Designing a minibinder against a putative pterin-4-alpha-carbinolamine dehydratase

The binder covers a surface made of helices, a strand and neighboring loops, where hydrophobic side chains lie among polar and charged ones. This surface belongs to our target, a putative bacterial pterin-4-alpha-carbinolamine dehydratase.

Target sequence: MPRLDEQRIAELLAGLEGWQRQGDAIVKEFRCGDFSGSVRFVARVAEVADQLNHHPDVEISWDRVRLSLTTHSQGGLTERDFELARRIDELAAE

Starting binder, 85 residues: DEEDFEGLSEEEKEEVREFKRNLKHLKKLYLERFKELREEGLSKEEARELIKKDMKSVIENGKKNPRRLRIMKRVFKEVDEEMAR

Here is the predicted structure of the unmutated complex.
Amino acid sequence: MPRLDEQRIAELLAGLEGWQRQGDAIVKEFRCGDFSGSVRFVARVAEVADQLNHHPDVEISWDRVRLSLTTHSQGGLTERDFELARRIDELAAE
Amino acid sequence: DEEDFEGLSEEEKEEVREFKRNLKHLKKLYLERFKELREEGLSKEEARELIKKDMKSVIENGKKNPRRLRIMKRVFKEVDEEMAR
């Protein structure tokens, strides 16, 4: 899947809530209640990532999970990053 | 391991089982991300270091519970060993 141009990135990012551009990635922090909640949330993210065959970088700080999405082989963002972001948001809203 | 459950009520044992199940998912995520990073062109060492940084974060945030810490360290050692192969 090819690297997106800046106009397409802006359009896709505008359709998301809470994701922010950070260099060649988009990042979002999720509040998960406590450490157990953070681990449980990441376990669910892992299932979605496996289904899409695209995996985030994951950082846990107590009750918070920071997810960072990028496509290294393309040197930036692709449609896959945004599809993963949408699926993650859906799972977080459940 | 029998030590993971020592001294726990049945309700507490089920909490530990759930934690271990969730850690298996996290282990798989780390290994799949490692594989993806390698396919995307990062060296074995570069990919391994990124994953280790994330695992250290989890360890630091979990070390207040000795039982969970022991379980996490065991699982993350397995991840690191698989990445080194």

All structures and binding effects here are computed rather than measured, so they may be mistaken. Each round makes replacements in the reference, the best design so far. At first this is the starting binder, which has no reliable placement on the target and thus no contacts to go by.

What does N61->Q do in the binder's second helix?

Result: The prediction is about level, and the reference stays. Q61 lies against target F35, S61 and W62 and hydrogen-bonds to the W62 backbone, without a clear benefit.

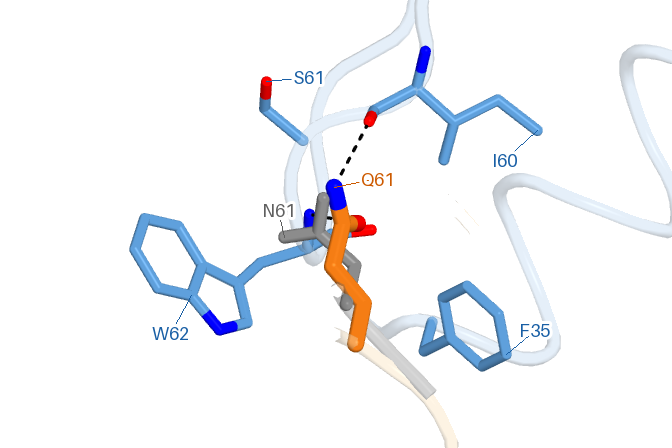
N61->Q beside target F35, I60, S61 and W62, with the old side chain gray, the new one orange and target residues blue. Each close-up shows one of several predicted models, with close polar atoms joined by dashes; a bond that most other predictions lack is treated as absent in the text.

How about K28->M, in the first helix?

Result: Predicted binding is essentially unchanged, and K28 stays. The methionine finds no lasting partner on the target.

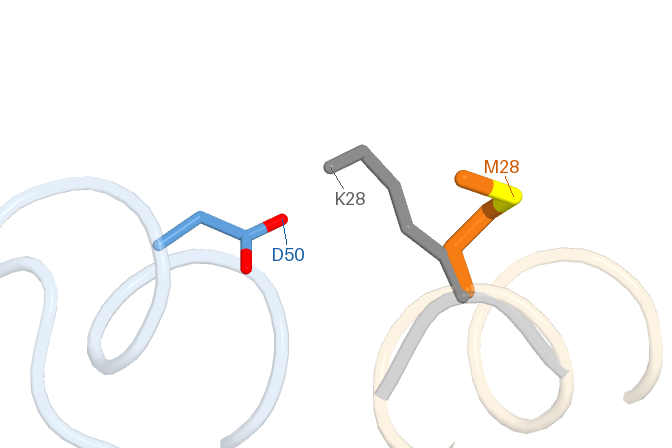
K28->M beside target D50.

What if E18->Y, R33->A and E36->I in the first helix join N61->V in the second?

Result: The variant comes out behind in the prediction and is dropped. It too lacks a reliable placement, so contacts cannot explain the loss.

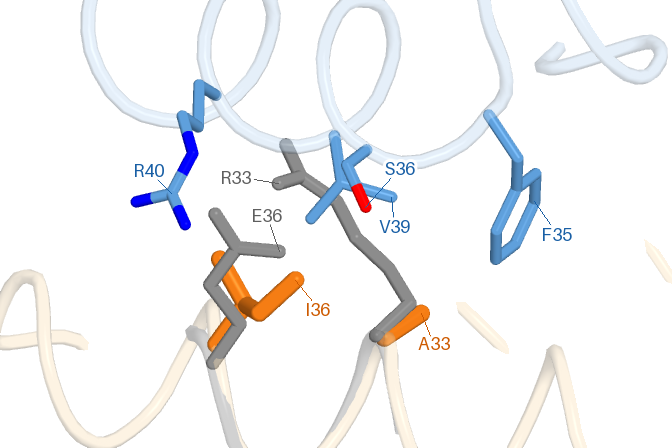
E36->I and R33->A near target F35, S36, V39 and R40, with the old binder laid onto the new pose.

Does one extra carbon in the second helix, V58->L, matter?

Result: This is a better predicted binder and becomes the reference. It has a defined placement, with L58 against target F35 and I60. Leucine probably reaches this hydrophobic patch more easily than valine, and it also suits a helix better.

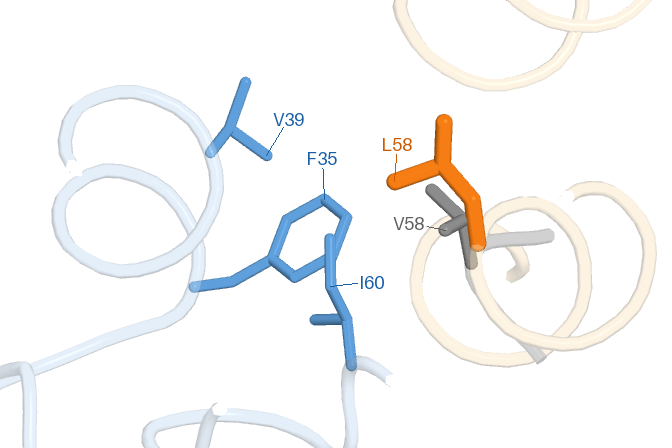
V58->L beside target F35, V39 and I60.

Binder R33, in the first helix, rests on target H55 and forms a salt bridge with D57. What follows from R33->L?

Result: It is predicted to destabilize the complex greatly, and R33 stays. The placement becomes uncertain, plausibly because leucine cannot pair with the aspartate.

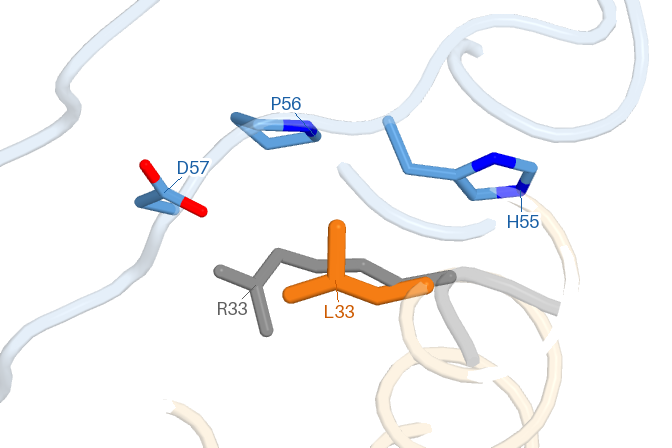
R33->L beside target H55, P56 and D57.

Further along, binder E40 touches target H72 and S73 and hydrogen-bonds to their backbone. How does E40->Q fare?

Result: It is far inferior by the score and is discarded, with no dependable pose. A charged carboxylate may accept those hydrogen bonds much better than a neutral amide.

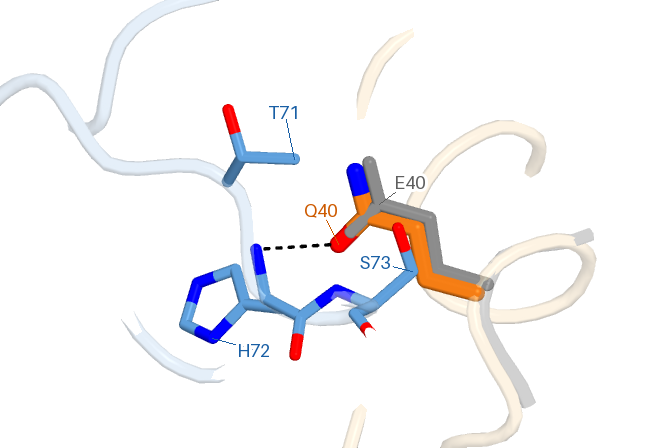
E40->Q beside target T71, H72 and S73.

In the second helix, binder D54 touches target V58 and hydrogen-bonds to its backbone, while sitting near the like charge of target D57. What would you expect of D54->V?

Result: It is expected to hurt badly, so D54 stays. The binder no longer settles in place, suggesting that the hydrogen bond outweighs any repulsion.

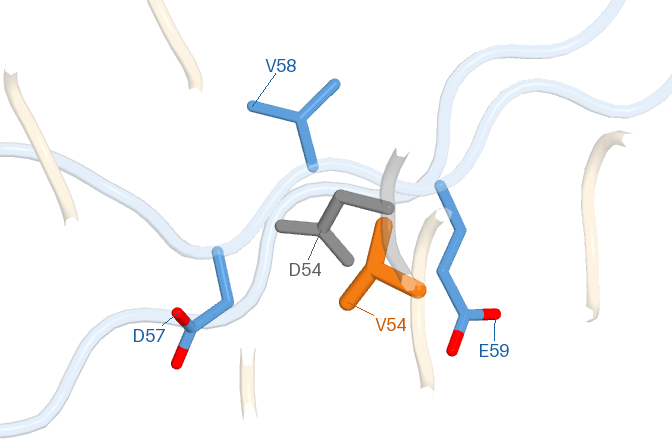
D54->V beside target D57, V58 and E59.

One turn on, binder S57 hydrogen-bonds to the backbone of target I60. What does S57->F bring?

Result: We get a much poorer predicted binder with no clear pose, and keep the reference. Phenylalanine lacks the hydroxyl and may be too bulky so near the target's strand.

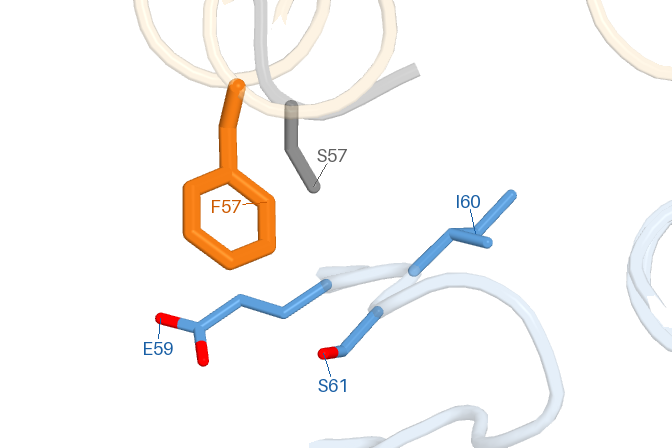
S57->F beside target E59, I60 and S61.

Binder H25 touches target A43 and E47, binder L37 meets target H72, binder L58 covers target F35 and I60, and binder G62 grazes that same F35. What happens with H25->L, L37->V, L58->E and G62->K together?

Result: The set falls far behind in the prediction, loses its placement and is dropped. A charge in the hydrophobic patch makes L58->E a suspect, though no replacement is isolated here.

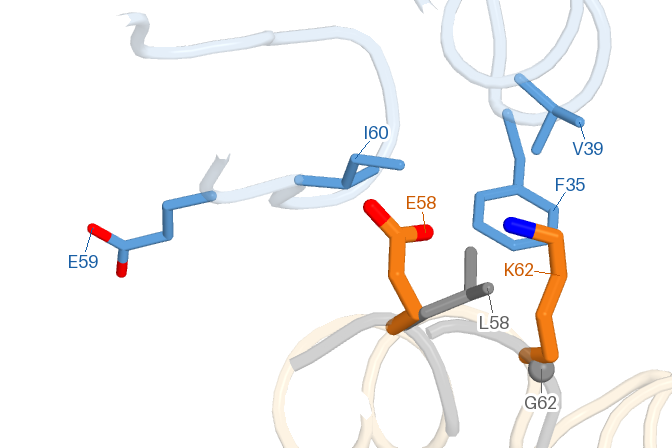
L58->E and G62->K near target F35, V39, E59 and I60, with the variant laid onto the earlier design's pose.

Return to binder R33, lying on target H55 and paired with D57. What does R33->K change?

Result: It is predicted to stabilize the complex greatly and gives the new reference. K33 keeps both interactions and adds a hydrogen bond to the backbone of target P56. Elsewhere, binder E36 gains a salt bridge with target R80, and binder L26 and E32 reach target V39 and D50, respectively. Binder E40 loses its bond to the target S73 backbone, and binder M72 leaves target F35. Lysine's compact charged tip may let the helix seat more snugly.

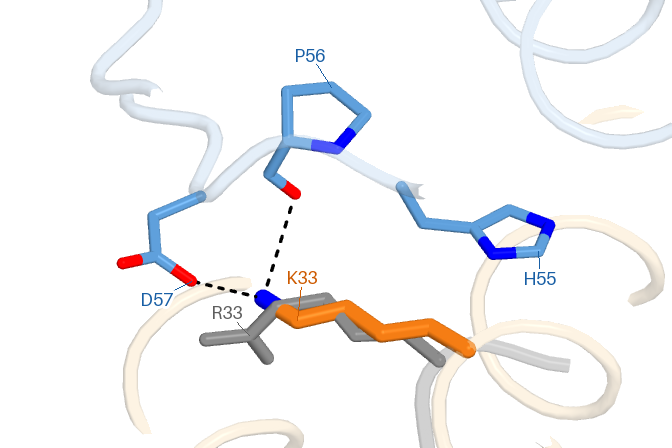
R33->K beside target H55, P56 and D57.

Binder K33 holds target H55 through D57, binder L50 touches target H72, binder S57 meets target E59 and I60, and K64, in a binder loop, lies on target W62. Where do K33->R, L50->E, S57->R and K64->Q lead?

Result: They are expected to hurt severely and are not kept. No trustworthy pose remains. Undoing the lysine probably contributes, as may crowding at position 57.

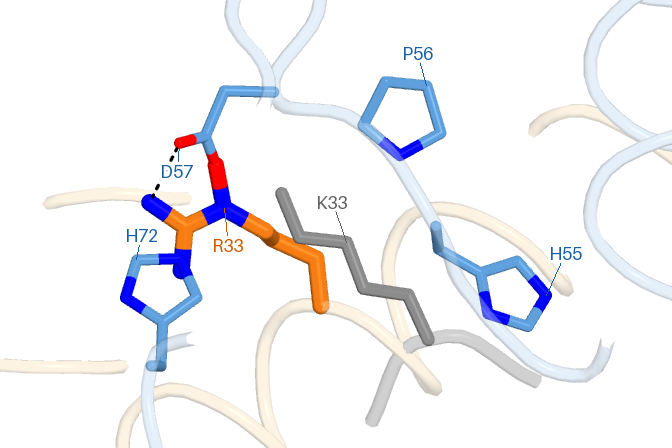
K33->R beside target H55, P56, D57 and H72.

Binder H25, in the first helix, rests on target A43. What about H25->A?

Result: The prediction hardly moves, and the reference stands. Alanine still touches target A43, so the ring seems dispensable, although binder L26 and R68 lose contact with target A43 and F35, respectively.

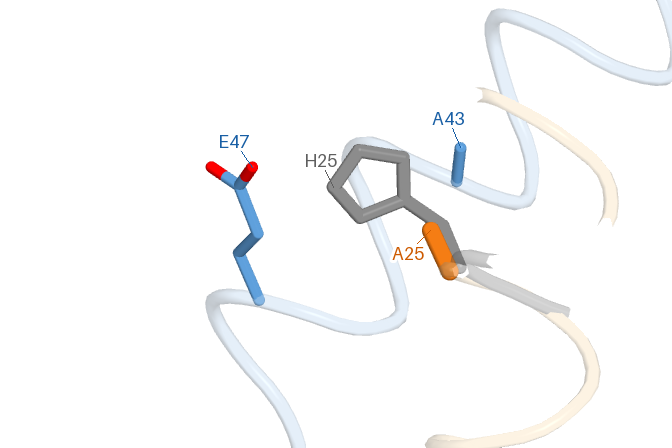
H25->A beside target A43 and E47.

Binder H25 and L50 touch target A43 and H72, respectively, while binder K27 and E60 have no regular partner. How do H25->A, K27->Q, L50->K and E60->K do together?

Result: This design is superior by the score, and all four replacements enter the reference. A25 and K50 keep the old partners, and Q27 and K60 stay clear of the target. Binder N22 now touches target A43, and binder K33 nestles against target P56 and D57, while binder L26, E32 and L42 lose packing with target V39, D50 and S73, respectively. Added positive charge might suit the target's acidic strand, but the credit cannot be divided.

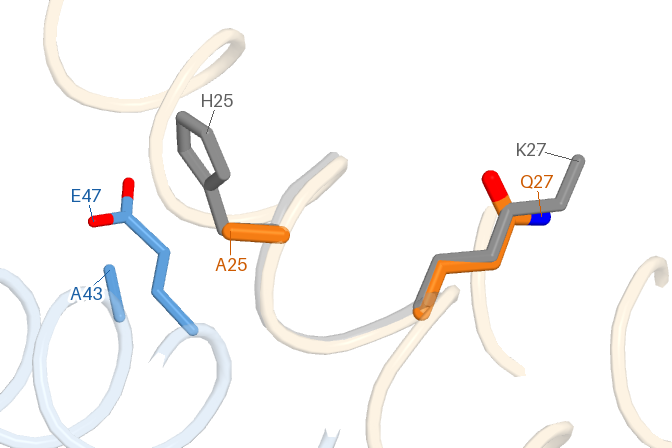
H25->A and K27->Q near target A43 and E47.

L42, in a binder loop, leans on target H72. Does L42->M make a difference?

Result: The two are about tied in the prediction, so L42 stays. Methionine makes the same contact, and either hydrophobic side chain seems to serve.

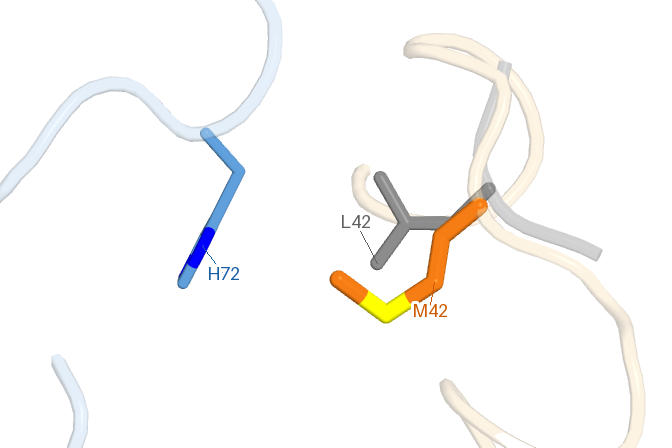
L42->M beside target H72.

Binder K33 engages target H55 through D57, while binder S57, L58 and N61 together cover target F35 and E59 through W62. What comes of K33->R, S57->I, L58->I and N61->M?

Result: The variant is a far poorer predicted binder, cannot be placed reliably and is set aside. Losing the polar side chains at 57 and 61 probably costs hydrogen bonds to the target backbone, though the other replacements may share the blame.

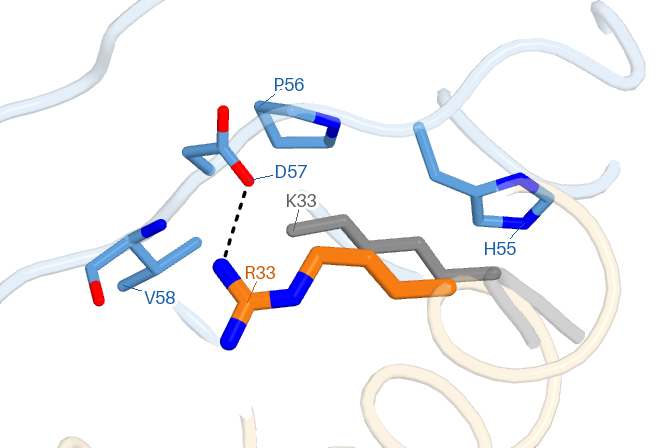
K33->R beside target H55, P56, D57 and V58.

Binder D54 now touches both target D57 and V58, still bonding to the V58 backbone. What does D54->V do in this setting?

Result: It comes out far behind in the prediction, and the reference holds. Valine only brushes target V58, and the hydrogen bond is gone. Binder L29 shifts from target H55 to V58, and binder L26 leaves target A43. Both rounds with this replacement suggest that the aspartate anchors the helix to the strand.

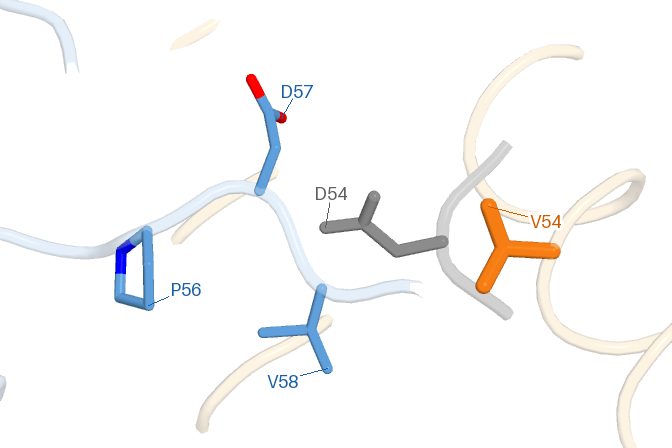
D54->V beside target P56, D57 and V58.

The best design overall carries H25->A, K27->Q, R33->K, L50->K, V58->L and E60->K. It is a far better predicted binder than the start, with a confidently modelled interface.

Final sequence: DEEDFEGLSEEEKEEVREFKRNLKALQKLYLEKFKELREEGLSKEEAREKIKKDMKSLIKNGKKNPRRLRIMKRVFKEVDEEMAR

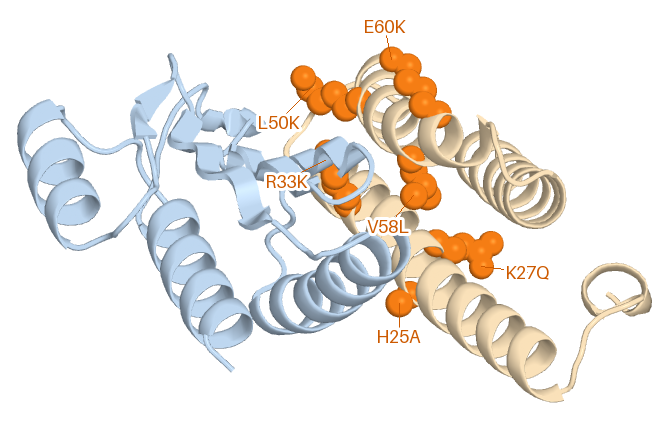
The final complex, with the target pale blue, the binder pale orange and side chains that differ from the start as orange spheres.

So what does this target want? In the binder's second helix, the predictions favor leucine at 58 for target F35 and I60, flanked by the short polar D54, S57 and N61, which hydrogen-bond to the target backbone from V58 to W62. Glutamine at 61 looks neutral, though it is tried only in the starting design. In the first helix, they favor lysine over arginine at 33, facing target H55 through D57, and glutamate at 40 for the target's H72 and S73 region. Binder E36 pairs with target R80, but is never tested alone.

Binder position 25 tolerates alanine, and 42 tolerates methionine. The predictions argue against removing the charge at 33 or 40, putting valine at 54 or a bulky side chain at 57 and, less certainly, placing a charge at 58.